How do you grip a surface where arginines, acidic side chains and small nonpolar patches lie close together? A charge that suits one spot may be repelled at the next. That is the problem posed by this site on a bacterial mannose-6-phosphate isomerase type II C-terminal domain-containing protein.

Target: MANRVERPWGWFENLGSGDGYQVKRLCIHAGQRISLQRHRHRLEHWVVVAGDGELECDGERIAAAPGTTLLVPCGAIHRASAGPSDLLIVEVQRGDLLSEDDIERLADDYQRAPQP

Starting antibody Fv: VH: EVQLQQSGPELVQPGASVKISCKTSGYTYDHYKTHWVKQSHGKSLEWIGGIREHNGKTSYKQSFKDKATLTVDKSSSTAYMELNSLTSEDSAVYYCATQFLEYWGQGTLVTVSA VL: DILLTQSPAILSVSPGERVSFSCRASQSEEGFLHWFQQRINGSPRLLIEYATNLASGIPSRFSGSGSGTDFTLTINSVESEDIADYYCQQEDRTLTTFGSGTKLEIK

Computed backbone of the complex, before any changes:
């Protein structure tokens, strides 16, 4: 049963959790991207399962295609951008605080980053 | 308690190299980055670069790319900075700091004597 | 590269006075701005995160404000222990820049 959380760029859903980890599926709609962001209390393992686009982490950019993986270390500034199709990512979050409040945005297409 | 313990002061001759160590204890973030910062006497702080402990990936300020080499020994939680081809302009205190610049080492004084 | 210009280079004030430190970034906003204190012979100490948020353990007489390219650190009532150099710092992706610094002196 899907328990999706809607976001301006698409949606995510929690697939499972346990002590010190949480598994999510993200859908970034075609042409959209998540905020340029970091986390203080978790790292993330990403696996692209469908679609195309670009992943950015620690200043490096790689093409996103099915099978692409990326480790996002704690504190690393990162972003995922969908190309012409929806980009689907399964992520494993590991850390001592697994909360949507642990998001520090540098830039955001949807005005959710701290404003001047 | 988080502690960054740096190696002691160095007195070196021009043209030599020096390697400074920074051992981190008590830090609970996984895969963290260590930063290195230079401060010449009476001058501002200058970021040199950073290194990830888990994979040794580095980033450098452009002006330091040919001066500094950052390495890490993951098993001992120790980061290293080597400065090569030393001149009097390299005389400074060098700091290491944790990923969010929230914990700093005590500094290592490097003096390049003529 | 982002250049952080702090002014003035030296502030000289009496105990109890309100003092403000200025930091100007050469480029807008795709980074995080923070403030640091460095006492003589000491390591830098984080004061303010994200322009406005006090770091853990920092006295409430310190505050930060500003956005875009113009940022201010304020000490509401200066104490003798506040004698130090003050730096703004900006981080962006993998790069970090410190400002030129402002020295606080107590008359």
């Amino acid at each position: 049963m899907a328990n999706r959380v809607e976001r301006p760029w698409g949606w995510f859903e929690n697939l499972g959790s346990g002590d010190g980890y949480q598994v999510k599926r993200l859908c970034i709609h075609a042409g959209q991207r998540i905020s340029l962001q970091r986390h203080r209390h978790r790292l993330e393992h990403w696996v692209v399962v469908a679609g195309d686009g670009e992943l950015e982490c620690d200043g490096e950019r790689i093409a996103a295609a099915p099978g692409t993986t990326l480790l996002v270390p704690c504190g690393a500034i990162h972003r995922a951008s969908a190309g012409p199709s929806d980009l689907l990512i399964v992520e494993v979050q590991r850390g001592d605080l697994l909360s949507e409040d642990d998001i520090e945005r540098l830039a955001d297409d949807y005005q959710r980053a701290p404003q001047p | 308690e988080v502690q960054l313990q740096q190696s002691g002061p160095e007195l070196v001759q021009p043209g030599a190299s020096v390697k400074i160590s920074c051992k981190t204890s008590g830090y609970t973030y996984d895969h963290y980055k260590t930063h290195w910062v230079k401060q010449s006497h009476g001058k501002s702080l200058e970021w040199i670069g950073g290194i990830r402990e888990h994979n040794g990936k580095t980033s450098y300020k452009q002006s330091f790319k040919d001066k500094a080499t950052l390495t890490v020994d993951k098993s001992s939680s120790t980061a290293y900075m080597e400065l090569n081809s030393l001149t009097s302009e390299d005389s400074a205190v060098y700091y290491c700091a944790t990923q969010f610049l929230e914990y700093w080492g005590q500094g290592t004084l490097v003096t390049v004597s003529a | 590269d982002i250049l952080l210009t702090q002014s003035p280079a030296i502030l000289s004030v009496s105990p109890g006075e309100r003092v403000s430190f200025s930091c100007r970034a050469s480029q807008s906003e795709e980074g995080f701005l923070h403030w640091f204190q460095q006492r003589i012979n000491g390591s830098p100490r984080l004061l303010i995160e994200y322009a406005t948020n006090l770091a853990s353990g920092i006295p409430s007489r310190f505050s930060g404000s500003g956005s875009g390219t113009d940022f201010t650190l304020t000490i509401n009532s200066v104490e003798s222990e506040d004698i130090a150099d003050y730096y703004c710092q900006q981080e962006d992706r993998t790069l970090t820049t410190f400002g030129s610094g402002t020295k606080l002196e107590i008359k």

All structures and binding outcomes here are computed, not measured. Binder residues are marked VH or VL and numbered sequentially along each chain; unmarked residues belong to the target.

Round 1. Suppose we introduce VH K57I+Q99F, replacing a salt bridge to E60 and a hydrogen bond to the C74 backbone. What happens to predicted binding?

Result: It weakens sharply, and no reliable pose emerges. Both polar links give way to nonpolar side chains, and either change could be responsible.

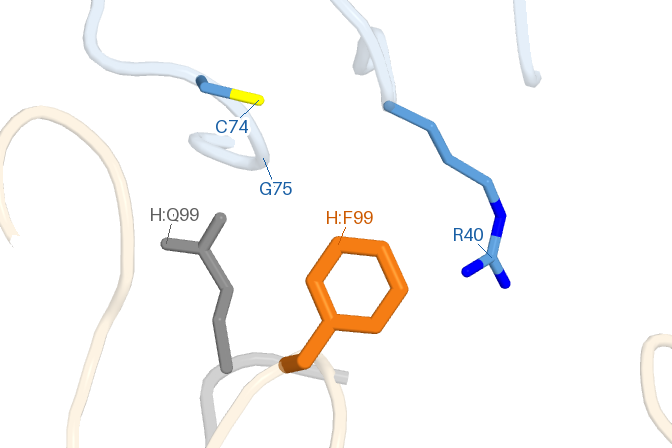
VH Q99F overlaid on the earlier pose near R40, C74 and G75, with the old side chain gray, the new orange and target residues blue. The close-ups each come from a single predicted structure, whose polar contacts are dashed; the discussion ignores those that don't recur across predictions.

Round 2. VH H54 rests on P73, and VH Q99 bonds to the C74 backbone. Does VH H54Y+Q99E strengthen predicted binding?

Result: Yes, and this becomes the running best. VH Y54 covers L71 as well as P73, VH E99 lies against G75, and VH Y29 gains a hydrogen bond to H41. The larger ring plausibly suits this nonpolar patch, though the changes share the credit.

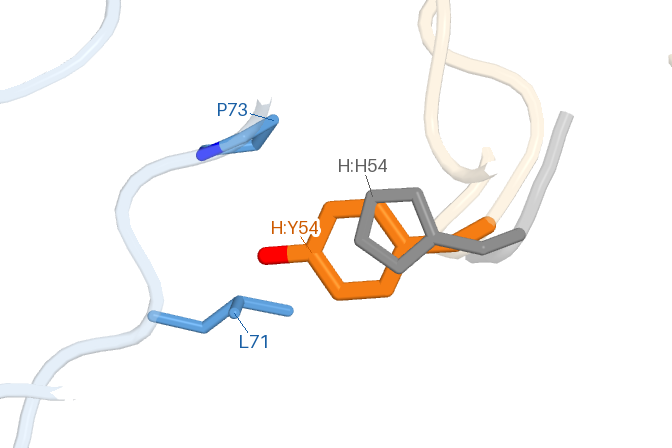
VH H54Y beside L71 and P73.

Round 3. VH F100 lies against R38, R40 and G75. VL R93 touches L36 and pairs with E56, close to the like-charged R61. What does VH F100E+VL R93Y do to predicted affinity?

Result: It lowers it greatly, leaving no dependable pose. Glutamate might seem a natural partner for arginines, but it probably cannot replace a ring's broad contact. The tyrosine also gives up a salt bridge.

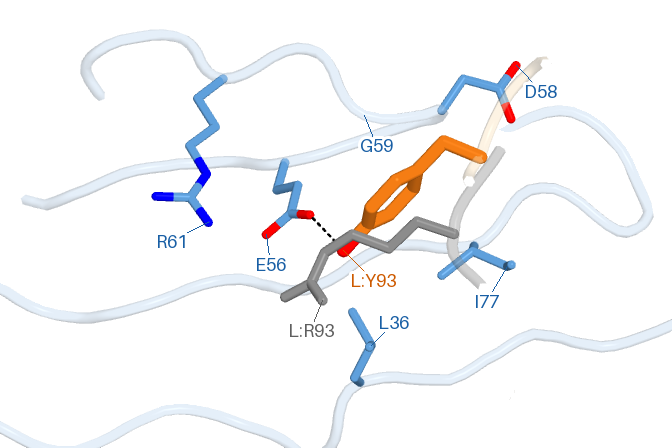
VL R93Y near L36, E56 and R61.

Round 4. VH Y29 touches R40 and C74 and hydrogen-bonds to H41; VL Y50 bonds to R38 and E104. Does VH Y29F+VL Y50G improve modelled binding?

Result: No, it stays about the same, so the running best stands. Neither new residue keeps a steady contact. The contacts do not explain why this costs so little.

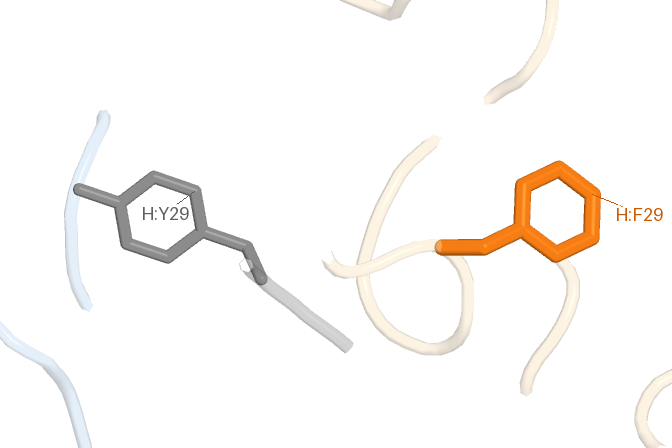
VH Y29F, with the old binder overlaid on the new pose and no target residue close enough to draw.

Round 5. VH D30 only grazes L43 and R94, and VL D92 has no lasting contact. VH D30E+VL D92Q: keep or toss?

Result: Keep; predicted binding improves, giving a new running best. VH E30 lies against L43 and forms a salt bridge with R94, probably helped by its extra methylene. VL Q92 brushes I77 and L106. Elsewhere, VH K33 pairs with D58, while VH Y29 leaves H41 and VH H31 leaves L43.

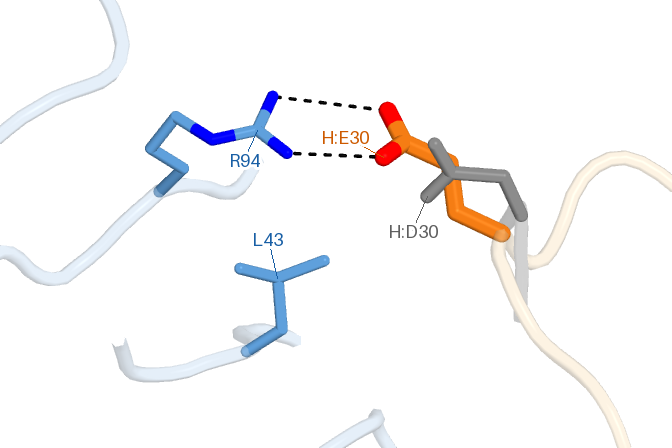
VH D30E beside L43 and R94.

Round 6. VH R52 pairs with D58 and touches P73, while VL Y50 bonds to R38, R40 and E104. Claim: VH R52Y+VL Y50W is predicted to outperform the running best. Agree or disagree?

Result: Disagree; it fares far worse, with no trustworthy pose. Losing the charge opposite D58 is a plausible cause, though tryptophan's bulk may contribute.

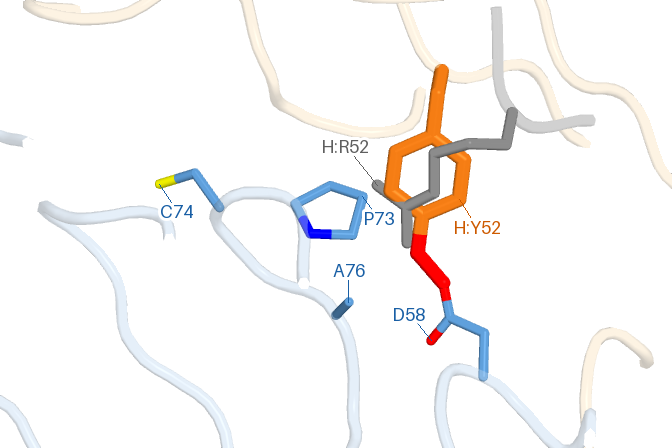
VH R52Y near D58, P73, C74 and A76.

Round 7. Suppose we make VH E30G+VL Y50Q, altering the contacts with L43 and R94 and the bonds to R38, R40 and E104. How does predicted binding respond?

Result: It weakens. The glycine has no stable contact, and the glutamine bonds only to E104. VH Y32 takes over contacts with R40 and C74 from VH Y29. Since round 4 tolerated losing VL Y50, the missing glutamate is the likelier cause.

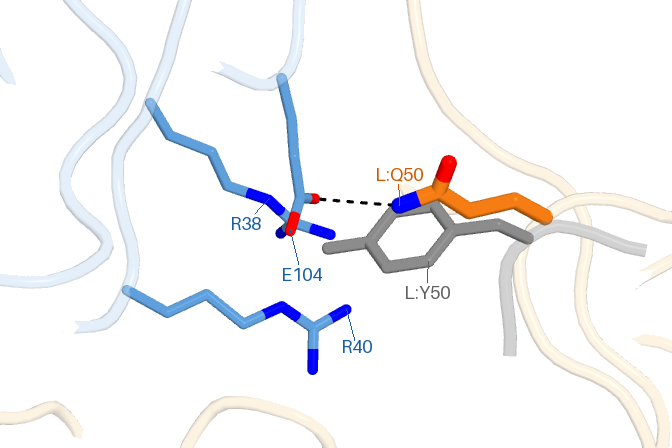
VL Y50Q near R38, R40 and E104.

Round 8. VH Y29 rests on R40 and C74 and bonds to the R40 backbone; VH Y54 covers L71. Does VH Y29K+Y54R tighten the modelled hold?

Result: No, it loosens it. VH K29 keeps the backbone bond and C74 but no longer packs against R40, and VH R54 still touches L71. Positive charges may be poor substitutes for rings beside an arginine and a leucine.

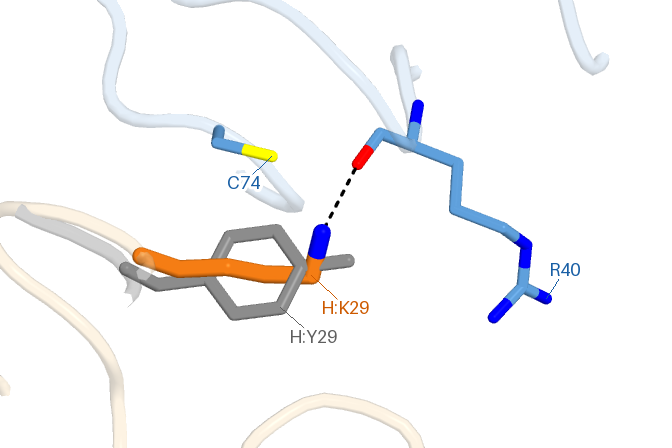
VH Y29K beside R40 and C74.

Round 9. VH F100 covers R38, R40 and G75; VL R93 touches L36 and pairs with E56, near R61 and R79. What does VH F100H+VL R93K do to expected affinity?

Result: It lowers it sharply. VH H100 still meets both arginines, even bonding to R38, but loses G75. VL K93 keeps the salt bridge. Elsewhere, VL F32 loses R38, VH K33 loses D58, and VH Y29 trades its R40 backbone bond for one to H41. The smaller, more polar ring may unsettle its surroundings, though the lysine cannot be cleared.

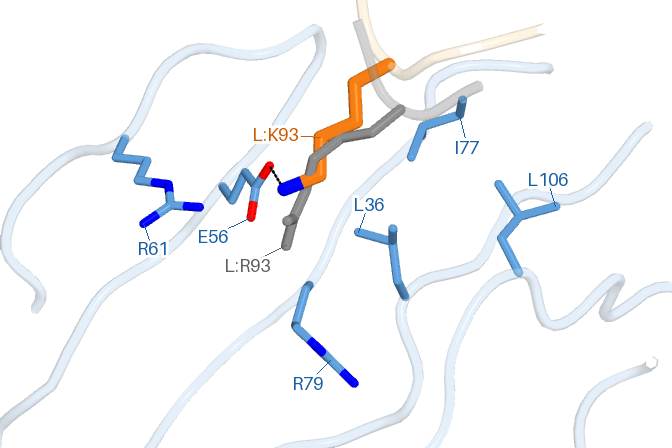
VL R93K near L36, E56, R61 and R79.

Round 10. VH R52 and VL R93 form salt bridges with D58 and E56. Does VH R52Y+VL R93W make a better predicted binder?

Result: No, a far worse one, without a credible pose. Aromatic bulk apparently cannot make up for leaving both carboxylates without these partners.

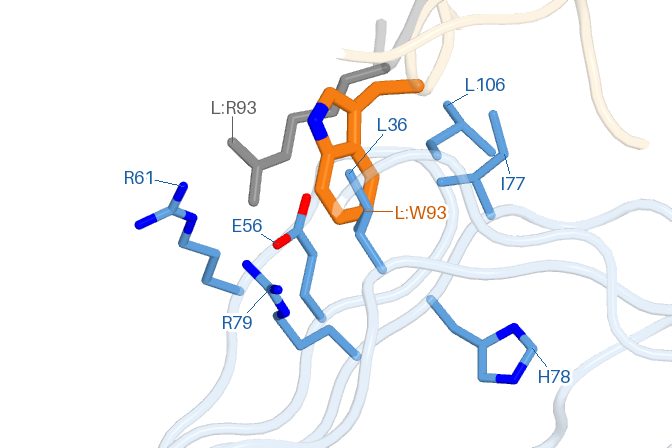
VL R93W overlaid on the earlier pose near L36, E56, R61 and R79.

Round 11. VH K57 pairs with E60, and VL L33 has no regular target contact. VH K57R+VL L33F: keep or toss?

Result: Either; predicted binding is about equal, and the running best is retained. VH R57 preserves the salt bridge, and VL F33 stays off the target. Either positive side chain seems to serve E60.

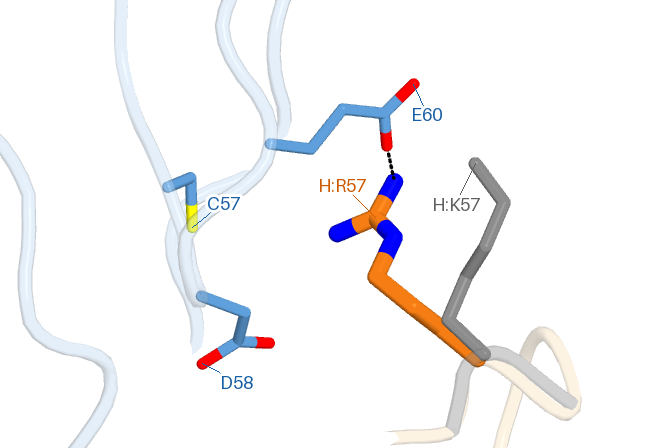
VH K57R near C57, D58 and E60.

Round 12. VH R52 meets D58 and P73, and VL Y50 meets R38, R40 and E104. Claim: VH R52S+VL Y50G improves predicted binding. Agree or disagree?

Result: Disagree; it falls steeply, and the pose is uncertain. VL Y50G was tolerated in round 4, albeit in a different background, so suspicion falls on losing VH R52.

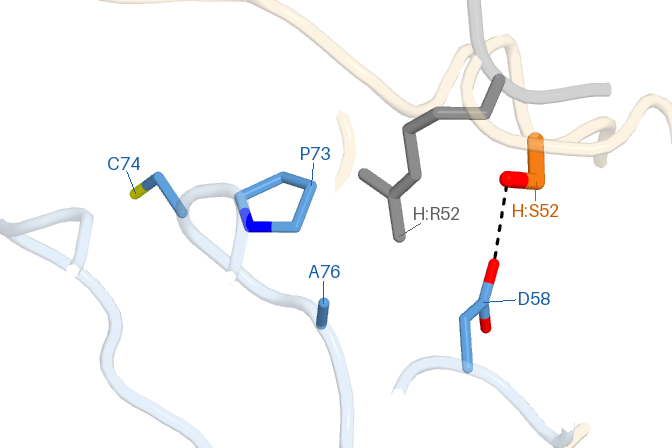
VH R52S near D58, P73, C74 and A76.

Round 13. Suppose we introduce VL L33Y+A51T, where the leucine makes no steady contact and the alanine touches P116. What happens to predicted binding?

Result: It improves, and this becomes the running best. Neither new residue holds a target contact, and VL F71 also leaves P116. The contacts do not explain the gain; an effect on loop shape is one possibility.

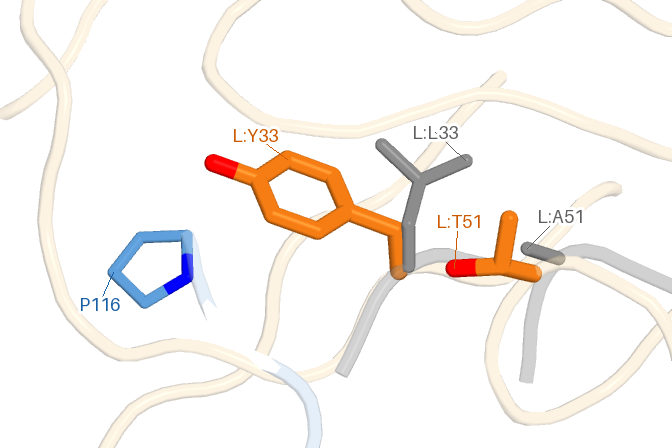
VL L33Y+A51T, shown with P116.

Round 14. VH Y54 covers L71, and VH F100 covers R38, R40 and G75. Does VH Y54K+F100H strengthen predicted binding?

Result: No, it becomes much weaker. VH K54 loses steady contact, VH H100 again misses G75, and VH Y29 loses its R40 backbone bond. The parallel with round 9 suggests that histidine is a poor stand-in for this phenylalanine, though the lysine may add to the loss.

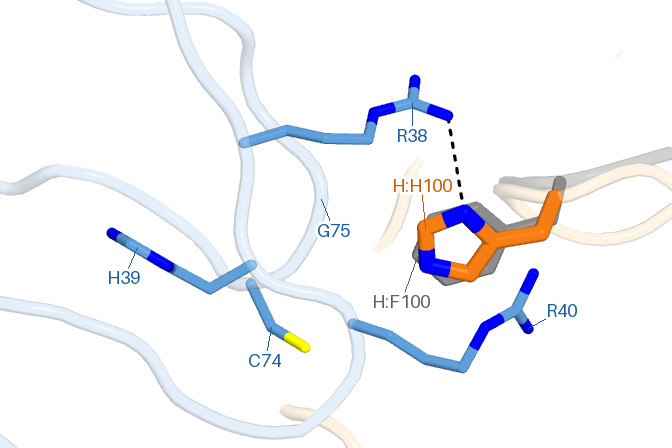
VH F100H near R38, R40 and G75.

Round 15. VH K33 now only skims D58, and VL G31 lightly touches L106. What does VH K33P+VL G31A do to predicted affinity?

Result: It lowers it greatly. The proline makes no lasting contact, while the alanine still brushes L106. VH Y29 loses R40 and VH E30 loses L43, despite new contacts from VH R52 and VH K57. Proline may distort CDR-H1, which carries both displaced residues, but neither change is tested alone.

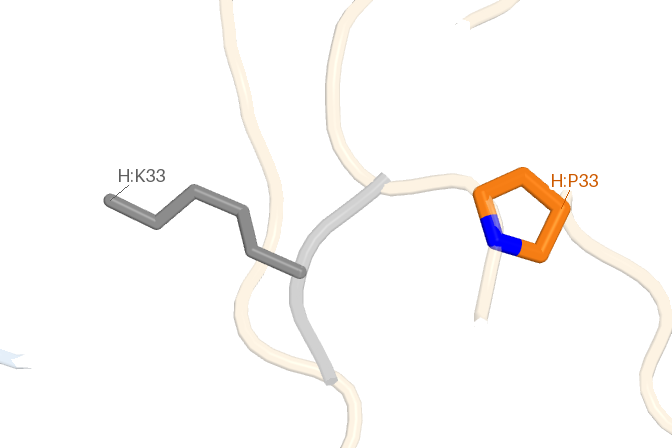
VH K33P, with the old binder overlaid on the new pose and no target residue close enough to draw.

The best design overall comes from round 13 and carries VH D30E+H54Y+Q99E and VL L33Y+A51T+D92Q. It is predicted to bind far better than the start, with a confidently modelled interface.

Final design: VH: EVQLQQSGPELVQPGASVKISCKTSGYTYEHYKTHWVKQSHGKSLEWIGGIREYNGKTSYKQSFKDKATLTVDKSSSTAYMELNSLTSEDSAVYYCATEFLEYWGQGTLVTVSA VL: DILLTQSPAILSVSPGERVSFSCRASQSEEGFYHWFQQRINGSPRLLIEYTTNLASGIPSRFSGSGSGTDFTLTINSVESEDIADYYCQQEQRTLTTFGSGTKLEIK

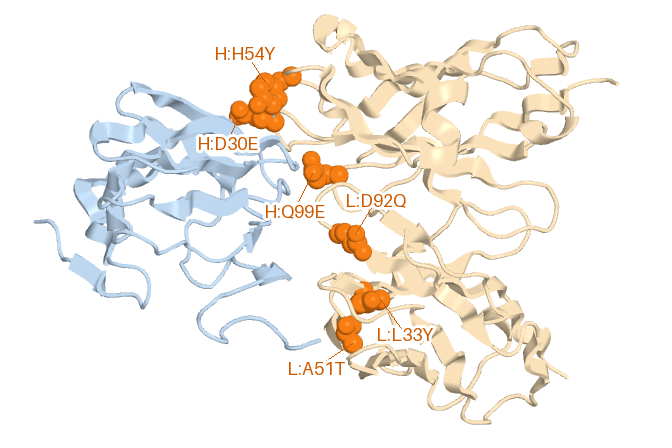
The final complex, with the target pale blue, the binder pale orange and side chains that differ from the start as orange spheres.

So what does this target want? Because changes come in pairs, individual roles remain inferences. The predictions favor phenylalanine at VH 100 against R38, R40 and G75, and positive partners for the acidic residues: arginine at VH 52 for D58, lysine or arginine at VH 57 for E60, and, less certainly, arginine at VL 93 for E56. They also favor tyrosine at VH 54 over L71 and glutamate at VH 30 reaching R94.

VL E91, VL E49 and VL F32 meet the R38 and R40 region but are never varied. The tyrosines at VH 29 and VL 50 look less essential than their contacts suggest. The predictions argue against replacing VH F100 with a polar residue, removing the positive partners, putting a positive charge at VH 54, or placing proline at VH 33.